# Substitutions in a nanobody designed against a DUF3791 domain-containing protein

The binder, a nanobody, covered a largely helical surface on a DUF3791 domain-containing protein from Coriobacteriia. This surface mixed aliphatic and aromatic side chains with both acidic and basic ones.

Target sequence: MGFLTGWCNEQTGCEGDYMAQSKNDAIFFVVWLLNHVAREWGKSTAETYRLLESVDIVSGYLYPSYDVLHAMGREALVEDVTLLARKRGLSV

Starting binder sequence: QVQLQESGGGLVQPGGSLRLSCAASGFTDEFDLDSWVRQAPGEGREWVSVIRLIGDRTYYVDSVKGRFTIARDNVKNTLYLLMDSLKSDDTAVYYCAKYSFDPGSPVKKYWGQGTQVTVSS

Computed backbone of the complex, before any changes:
Amino acid sequence: MGFLTGWCNEQTGCEGDYMAQSKNDAIFFVVWLLNHVAREWGKSTAETYRLLESVDIVSGYLYPSYDVLHAMGREALVEDVTLLARKRGLSV
Amino acid sequence: QVQLQESGGGLVQPGGSLRLSCAASGFTDEFDLDSWVRQAPGEGREWVSVIRLIGDRTYYVDSVKGRFTIARDNVKNTLYLLMDSLKSDDTAVYYCAKYSFDPGSPVKKYWGQGTQVTVSS
């Protein structure tokens, strides 16, 4: 239920509502995560976004896997994004 | 063509243990994220554990930390969930879900059929 605000909001188990709410929830989740990654890296959110997208992490990883990622904790997510960025060639 | 098949569920007493397996067939690529999801009767789905190929990191929902262990055997292409100290609240259908990510390609998501775990005295 906690992370679970998306499930029914839940609610409300409506298939169409879930998909629509999940899209909005994904946008908020990604923005929230970018802010935390930026803080960890000591960079602006805009610069962090540009770096991550240069190696296809925002559009190719964060958004498509929102359903599994939002179930993970913040510290785990920041570490995950940083490790992936480094694997894809970023100096962060 | 990719098929995921869970096994290892069953009826067990509180305090007991089970090992769930998820075998993948028809697969030619590695999965980047593997996970276990459970759904109790009348409840929504709950992500129980995730294991990520990069860094081999594991994540657990709080209610199972210290009791459940996720593991992957890449040679056998099999994902496991080792469940110890089972409680009645762990009763659910358990599904494996696997994700594959390639830059510039749509994400591939696969979902198993589920295996029932029932914890009752």
């Amino acid at each position: 239920m906690g992370f679970l605000t998306g499930w029914c909001n839940e609610q409300t188990g409506c298939e169409g509502d879930y998909m629509a709410q999940s899209k909005n929830d994904a946008i908020f989740f990604v923005v929230w995560l970018l802010n935390h990654v930026a803080r960890e890296w000591g960079k602006s959110t805009a610069e962090t976004y540009r770096l991550l997208e240069s190696v296809d992490i925002v559009s190719g990883y964060l958004y498509p896997s929102y359903d599994v990622l939002h179930a993970m904790g913040r510290e785990a997510l920041v570490e995950d994004v940083t490790l992936l960025a480094r694997k894809r060639g970023l100096s962060v | 063509q990719v098929q995921l098949q869970e096994s290892g569920g069953g009826l067990v007493q509180p305090g007991g243990s089970l090992r769930l397996s998820c075998a993948a067939s028809g697969f030619t690529d590695e999965f980047d994220l593997d996970s276990w999801v459970r759904q109790a009767p009348g409840e929504g789905r709950e992500w129980v554990s995730v294991i990520r190929l990069i860094g081999d990191r594991t994540y657990y929902v709080d209610s199972v930390k210290g009791r459940f262990t996720i593991a992957r055997d890449n040679v056998k292409n099999t994902l496991y969930l080792l469940m110890d100290s089972l409680k009645s609240d762990d009763t659910a259908v358990y599904y494996c879900a696997k994700y594959s990510f390639d830059p510039g390609s749509p994400v591939k998501k696969y979902w198993g059929q589920g295996t029932q775990v029932t914890v009752s005295s």

All structures and outcomes were computed rather than measured, by predicting each complex and assessing its interface. Residues were numbered sequentially along each chain, not by an antibody scheme. Every substitution was made in the binder, and each design was built from and compared with the baseline, the best design up to that point.

## 1. Phe101→Val/Asp102→Ser

Phe101→Val/Asp102→Ser rendered the binder more potent in its predicted binding. In CDR3, Phe101 had rested against target Tyr61 and Ser65, and the smaller valine kept only Tyr61. Asp102 had lacked a stable partner, whereas serine grazed target Arg88. These contacts did not explain the gain or single out either substitution. Both entered the baseline.

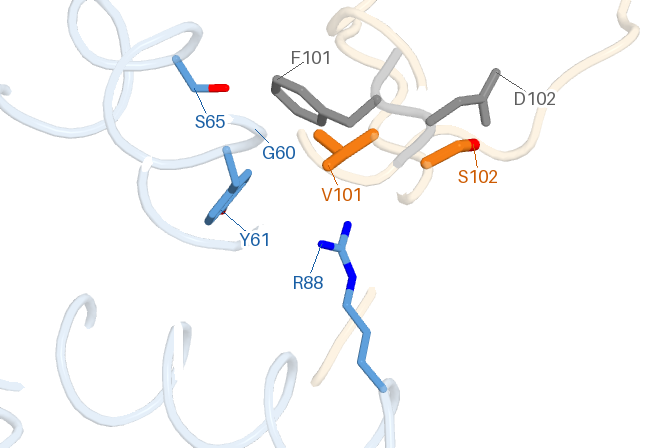
Phe101→Val/Asp102→Ser near target Gly60, Tyr61, Ser65 and Arg88, with old side chains in gray, new ones in orange and target residues in blue. Each close-up shows one of several predicted models, with close polar atoms joined by dashes; only those that persist from model to model count as bonds in the text.

## 2. Tyr99→Phe

The substitution Tyr99→Phe was made, and the predicted outcome was a decline in binding. Tyr99, in CDR3, had lain against target Ser65, Asp67 and Val68 and hydrogen-bonded to Asp67. Phenylalanine, which lacks the hydroxyl, retained only Val68. The bond to the carboxylate therefore appeared to help seat the ring, and the baseline kept its tyrosine.

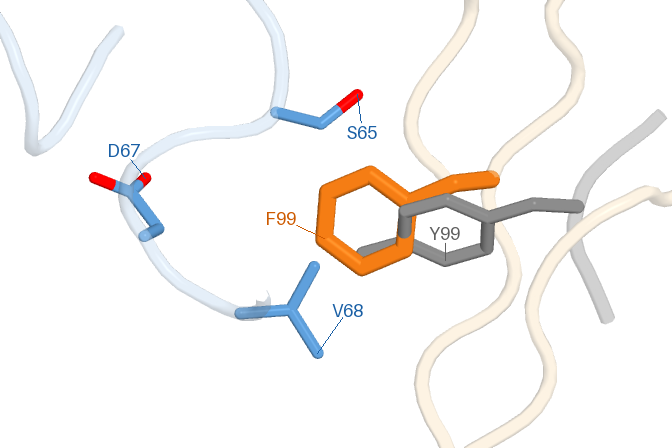
Tyr99→Phe beside target Ser65, Asp67 and Val68.

## 3. Val50→Leu/Ser102→Glu

Val50→Leu/Ser102→Glu was predicted to impair binding severely. In the baseline, Val50 of CDR2 sat against target Val68 and Met72, while Ser102 brushed target Arg88. The variant could not be placed reliably on the target and was dropped. Leucine may have crowded the hydrophobic patch, but its effect was inseparable from that of the glutamate.

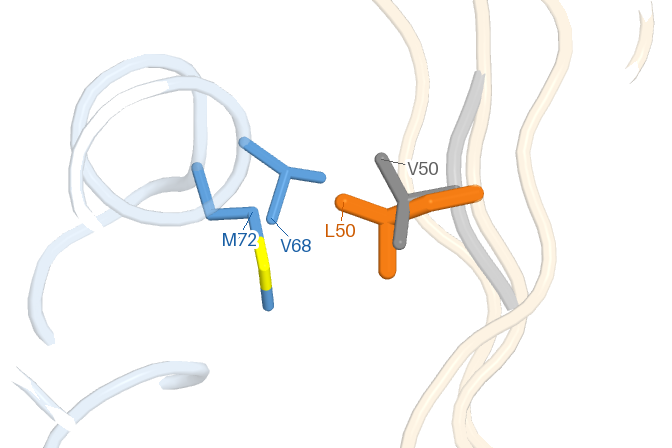
Val50→Leu, overlaid on the baseline pose, with target Val68 and Met72.

## 4. Leu33→Val/Val101→Ile

The Leu33→Val/Val101→Ile variant's predicted affinity decreased sharply. Leu33 of CDR1 and Val101 of CDR3 had both touched target Tyr61. Shortening one while lengthening the other may have spoiled the fit around that ring, although no dependable complex emerged to confirm this. Neither substitution was kept.

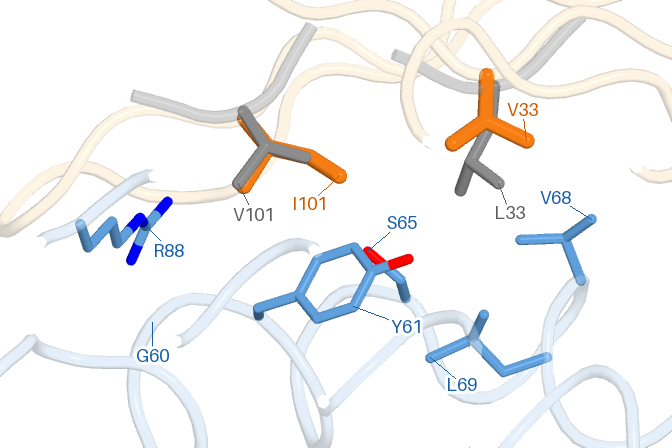
Leu33→Val/Val101→Ile, overlaid on the baseline pose, with target residues including Tyr61, Ser65 and Val68.

## 5. Ile54→Phe/Tyr99→Arg

For Ile54→Phe/Tyr99→Arg, the direction of predicted binding was steeply downward. Ile54 of CDR2 had leaned on target Leu83, Leu84 and Lys87, and Tyr99 had bonded to target Asp67. The variant's placement was uncertain, and it was discarded. Arginine could in principle pair with that aspartate, but nothing suggested it had replaced the tyrosine's ring and hydroxyl.

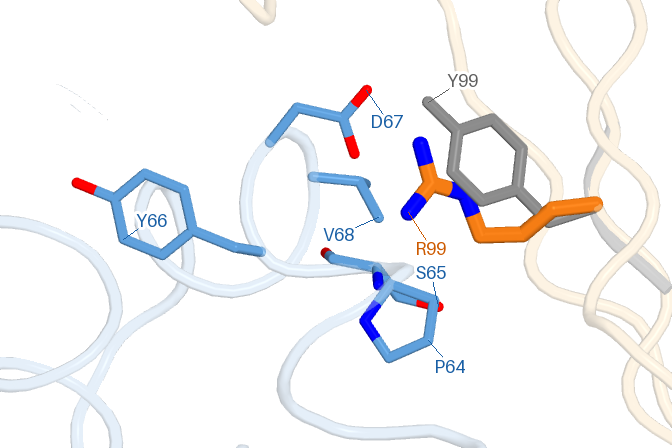
Tyr99→Arg, overlaid on the baseline pose, with target Pro64 through Val68.

## 6. Arg57→Phe/Val107→Gly

Arg57→Phe/Val107→Gly rendered the binder far less potent in the prediction. Phenylalanine could not reproduce the salt bridge between Arg57 of CDR2 and target Glu79. Glycine removed the CDR3 side chain that had met target Pro64 and may also have loosened the loop. Either loss could have explained why no reliable binding mode was found. The baseline stood.

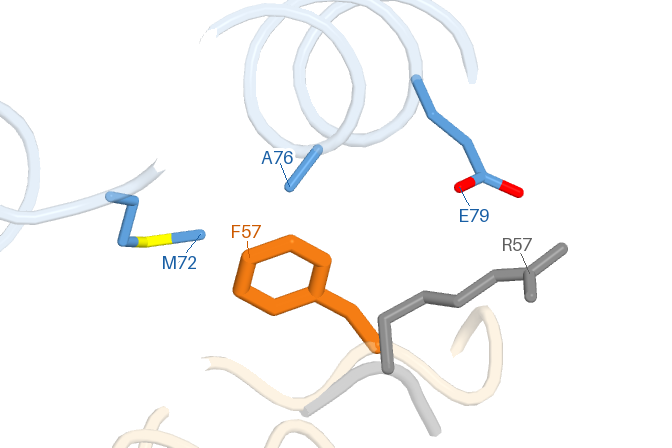
Arg57→Phe, overlaid on the baseline pose, with target Met72, Ala76 and Glu79.

## 7. Tyr99→Phe/Ser102→Arg

The binder received Tyr99→Phe/Ser102→Arg, and the computed outcome was a large decline. The binder shifted, Phe99 again held only target Val68, and Arg102 merely skimmed target Arg88. The drop exceeded that for Tyr99→Phe alone, suggesting an added cost from a long, charged side chain at position 102. The pair was not retained.

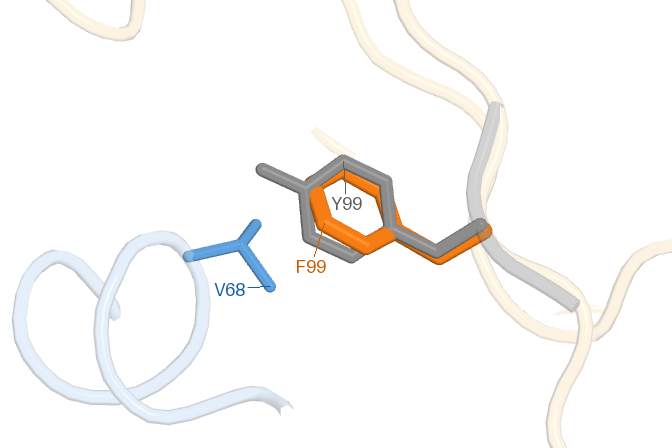
Tyr99→Phe beside target Val68, with the baseline binder overlaid on the new pose.

## 8. Ile54→Gln/Tyr59→Leu

Ile54→Gln/Tyr59→Leu was predicted to weaken binding greatly. Within CDR2, a polar amide replaced the isoleucine that had faced target Leu83, Leu84 and Lys87, and leucine replaced the ring that had covered target Met72. With no trustworthy arrangement of the complex, the cause remained unresolved. The baseline was unchanged.

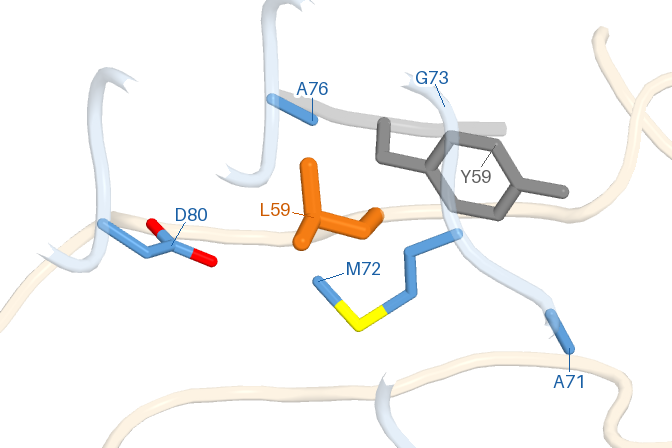
Tyr59→Leu with target Ala71, Met72, Gly73, Ala76 and Asp80.

## 9. Tyr59→Phe

The Tyr59→Phe variant's modelled affinity decreased. Phenylalanine preserved the contact with target Met72 and added target Ala71, but elsewhere binder Arg52 lost a hydrogen bond to target Tyr61. Local packing did not account for the decline, so removing the hydroxyl may have acted indirectly. Tyr59 stayed in the baseline.

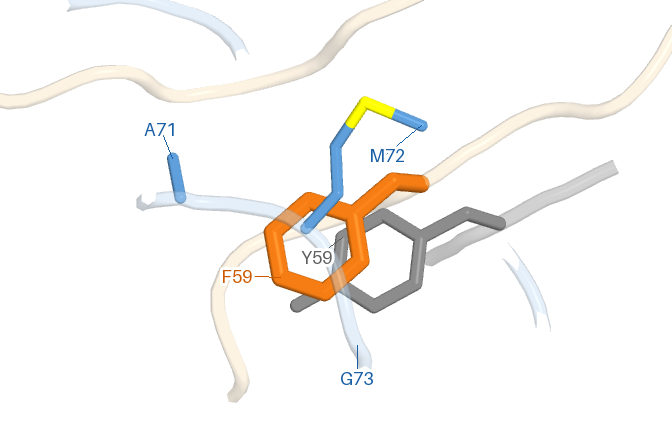
Tyr59→Phe with target Ala71, Met72 and Gly73.

## 10. Pro103→Phe/Gly104→Glu

With Pro103→Phe/Gly104→Glu, predicted binding moved downward. In CDR3, Pro103 had rested on target Arg88, and the Gly104 backbone had hydrogen-bonded to target Asp56. Phenylalanine found no lasting partner, and glutamate only brushed Arg88.

As the binder moved, its Tyr95, Val101 and Val107 gained contacts with target Trp7, Leu84 and Gly60, respectively. Meanwhile, Arg52 lost its bond to target Tyr61, and Ile54 left target Leu84 and Lys87. The gains apparently did not offset the losses, and the design was set aside.

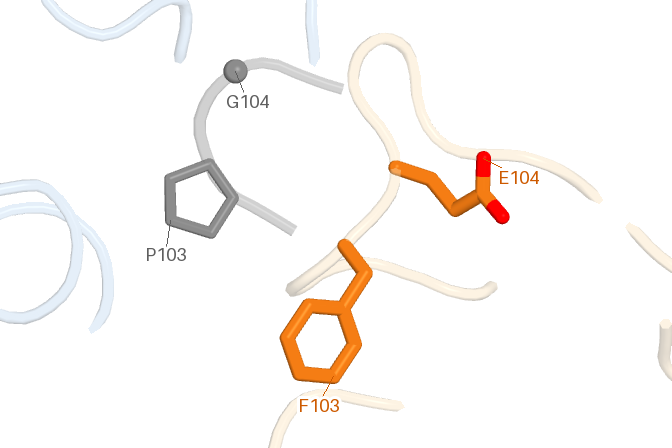
Pro103→Phe/Gly104→Glu, with the baseline binder overlaid on the new pose and no target residue near enough to draw.

## 11. Tyr99→Phe/Gly104→Ala

Tyr99→Phe/Gly104→Ala rendered the binder less potent, as modelled. Phe99 kept target Ser65 and Val68 but lost Asp67, and Ala104 lacked glycine's backbone bond to target Asp56. In the altered pose, binder Pro103 also left target Arg88. Because Tyr99→Phe alone had caused a decline, alanine's share was unclear. Neither was carried forward.

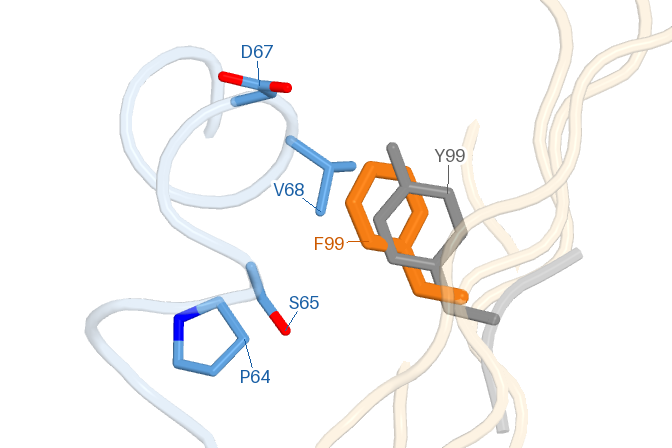
Tyr99→Phe with target Pro64, Ser65, Asp67 and Val68.

## 12. Pro103→Lys

Pro103→Lys was introduced, and the predicted outcome was an improvement in binding. Lysine kept proline's contact with target Arg88 and also reached target Val55. The binder repositioned, so that in CDR1, Glu30 formed a salt bridge with target Arg88 and Phe31 met target Tyr61 and Leu84. In exchange, Arg52 lost its bond to target Tyr61, and Ile54 left target Leu84.

Replacing the rigid proline with a long, flexible residue may have allowed this fuller use of CDR1. The design became the baseline.

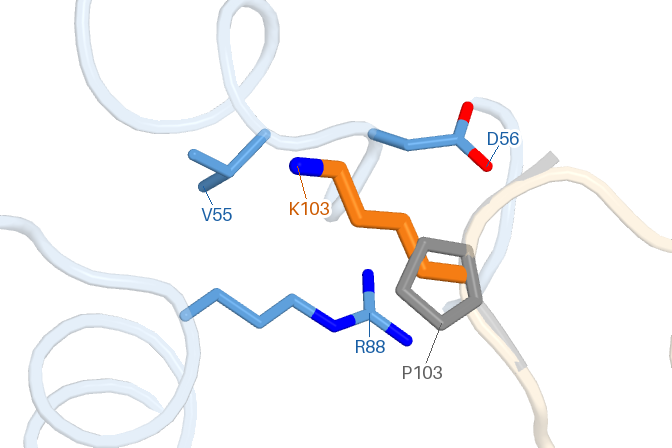
Pro103→Lys with target Val55, Asp56 and Arg88.

## 13. Leu53→Ala/Lys103→Asp

Leu53→Ala/Lys103→Asp was predicted to impair binding. Leu53 of CDR2 had nestled against target Asp80, Leu83 and Leu84, none of which alanine held. Asp103 traded lysine's packing for a salt bridge with target Arg88. The pose changed: binder Val107 gained target Tyr61, but Ile54 left target Leu83 and Gly104 lost its bond to target Asp56. The new charge pair seemed insufficient compensation, and the design was dropped.

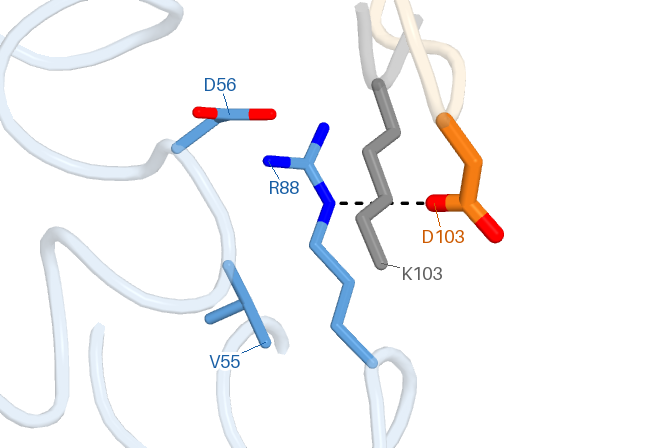
Lys103→Asp with target Val55, Asp56 and Arg88.

## 14. Arg52→Tyr/Tyr99→Trp

The Arg52→Tyr/Tyr99→Trp variant's computed affinity fell steeply. Arg52 of CDR2 had contacted target Ala76 and Asp80 and formed a salt bridge with Glu79. In a shifted pose, the uncharged Tyr52 touched target Met72 and Asp80. Trp99 preserved all of Tyr99's contacts, including the hydrogen bond to target Asp67. The lost charge was thus the likelier cause, although tryptophan's bulk could not be excluded. The baseline stood.

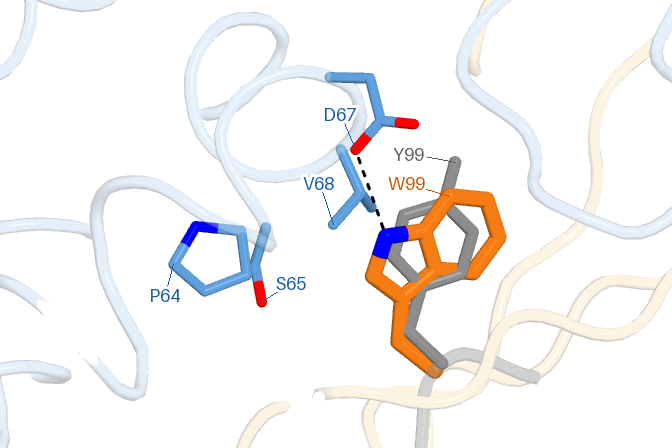
Tyr99→Trp with target Pro64, Ser65, Asp67 and Val68, the baseline binder overlaid on the new pose.

## 15. Val107→Asn

For Val107→Asn, predicted binding went sharply downward. Valine had made a nonpolar contact with the ring of target Pro64, and the variant had no well-defined position on the target. Asparagine is similar in size but polar, so it probably suited this spot, or the local shape of CDR3, poorly. Valine was retained.

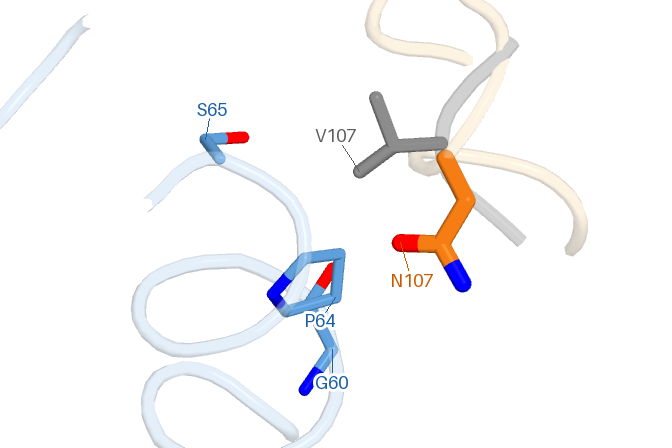
Val107→Asn, overlaid on the baseline pose, with target Gly60, Pro64 and Ser65.

## 16. Gly104→Glu/Lys109→Ser

Gly104→Glu/Lys109→Ser rendered the binder less potent by prediction. Lys109 of CDR3 had formed a salt bridge with target Asp67 and a hydrogen bond to the target's Pro64 backbone, while Gly104 had bonded to target Asp56. Neither replacement engaged the target steadily.

Binder Ser102 and Val107 gained backbone bonds to target Arg88 and Gly60, respectively, and Val107 met target Tyr61. However, the CDR1 contacts acquired in design 12 disappeared. The cost could not be assigned to one substitution, and both were discarded.

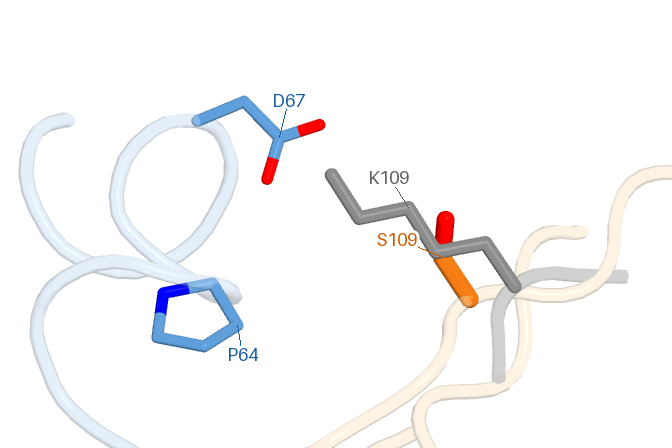
Lys109→Ser with target Pro64 and Asp67.

## 17. Tyr59→Arg/Tyr99→Asn

Tyr59→Arg/Tyr99→Asn was applied, and the expected outcome was a severe decline in binding. Tyr59 had covered target Ala71 and Met72 and hydrogen-bonded to the Ala71 backbone, while Tyr99 had held target Ser65, Asp67 and Val68. Both replacements can donate hydrogen bonds, but neither offers an aromatic ring, which may explain why no convincing complex resulted. Both tyrosines remained in the baseline.

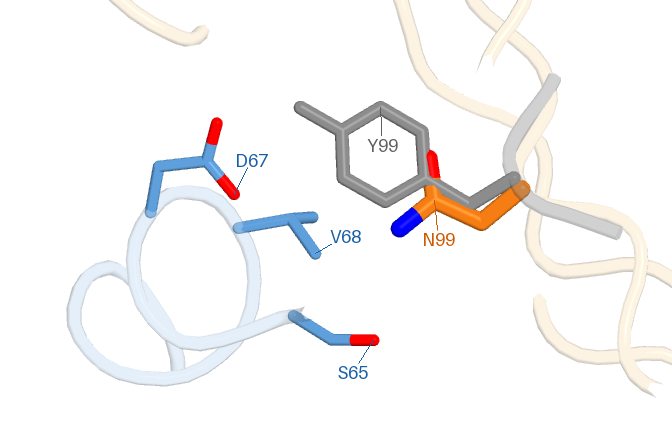
Tyr99→Asn, overlaid on the baseline pose, with target Ser65, Asp67 and Val68.

## 18. Asp34→Met/Ile54→Gly

Asp34→Met/Ile54→Gly was predicted to improve binding greatly. Position 34 of CDR1 had no stable target contact before or after, and glycine gave up isoleucine's contact with target Leu83, so direct interactions did not explain the gain.

The binder resettled: Glu30 moved its salt bridge from target Arg88 to Lys87, Phe31 gained target Leu83 and Lys87, and both Phe31 and Leu33 left target Tyr61. Glycine may have cleared room for Phe31, or methionine may have altered how CDR1 sat. Both substitutions joined the baseline.

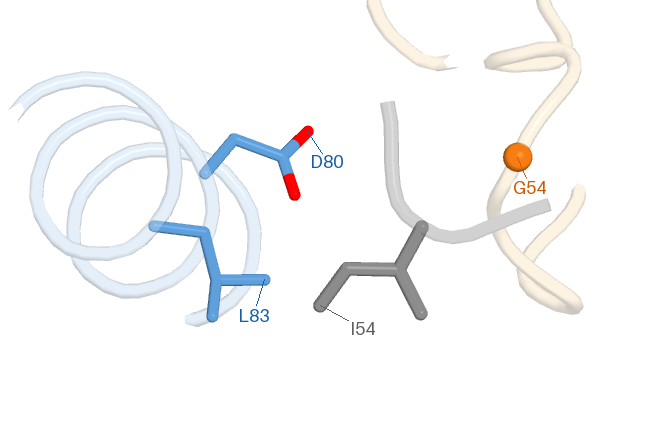
Ile54→Gly with target Asp80 and Leu83.

## 19. Glu30→Trp/Val107→Glu

With Glu30→Trp/Val107→Glu, the direction of computed binding was strongly downward. Trp30 lost the salt bridge to target Lys87. Glu107 lost valine's packing against target Tyr61 and its backbone bond with target Gly60.

In the new pose, binder Trp47, Arg57 and Val101 gained interactions with target Ala71, Asp80 and Arg88, respectively, while Ser102 lost its backbone bond to Arg88. The result fitted a nonpolar preference at position 107, although either substitution could have contributed. Neither was kept.

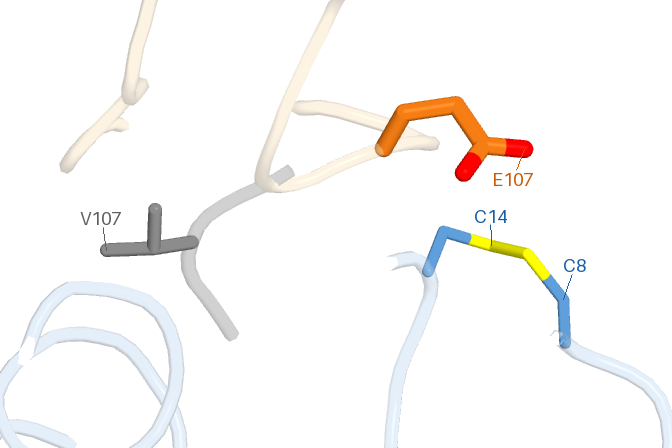
Val107→Glu with target Cys8 and Cys14, the baseline binder overlaid on the new pose.

## Final design and target preferences

Design 18 was the best overall, with a confidently modelled interface and far better predicted binding than the starting binder. It carried Asp34→Met/Ile54→Gly/Phe101→Val/Asp102→Ser/Pro103→Lys.

Final binder sequence: QVQLQESGGGLVQPGGSLRLSCAASGFTDEFDLMSWVRQAPGEGREWVSVIRLGGDRTYYVDSVKGRFTIARDNVKNTLYLLMDSLKSDDTAVYYCAKYSVSKGSPVKKYWGQGTQVTVSS

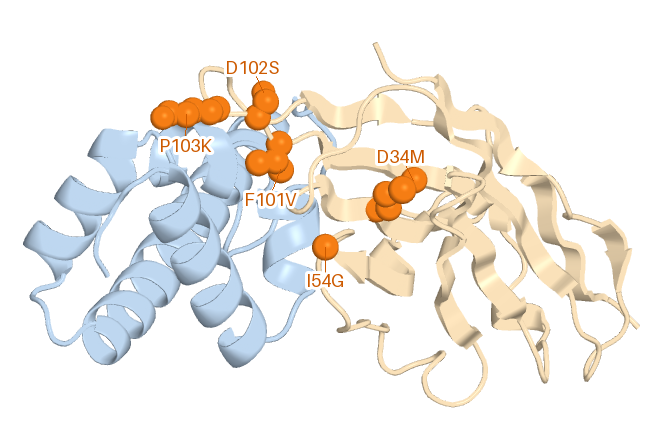
The final complex, with the target in pale blue, the binder in pale orange and side chains that differ from the start as orange spheres.

The predictions favored a binder that matched the target's charges. Binder Arg52, Arg57 and Lys109 paired with target Asp80, Glu79 and Asp67, respectively, and binder Glu30 paired with target Lys87.

Hydrophobic and aromatic side chains supplied the packing. Binder Phe31 covered target Leu83 and Leu84, binder Trp47, Val50 and Tyr59 spanned the patch around target Val68 and Met72, and binder Val101 and Val107 met target Tyr61. Single substitutions gave the firmest support for an aromatic hydrogen-bond donor at binder position 99, facing target Asp67, for tyrosine at 59 and for nonpolar valine at 107.

The predictions also favored lysine over proline at 103, Val101 together with a small Ser102, whose backbone bonded to target Arg88, and Met34 together with Gly54. Met34, Gly54 and Lys103 made no steady contact in the final complex and probably acted through loop placement.

The changes to avoid, by these predictions, were removing the hydroxyl of Tyr59 or Tyr99 and making position 107 polar. On the weaker evidence of paired substitutions, they also included removing salt-bridging residues, placing a long charged side chain at 102 and replacing Gly104.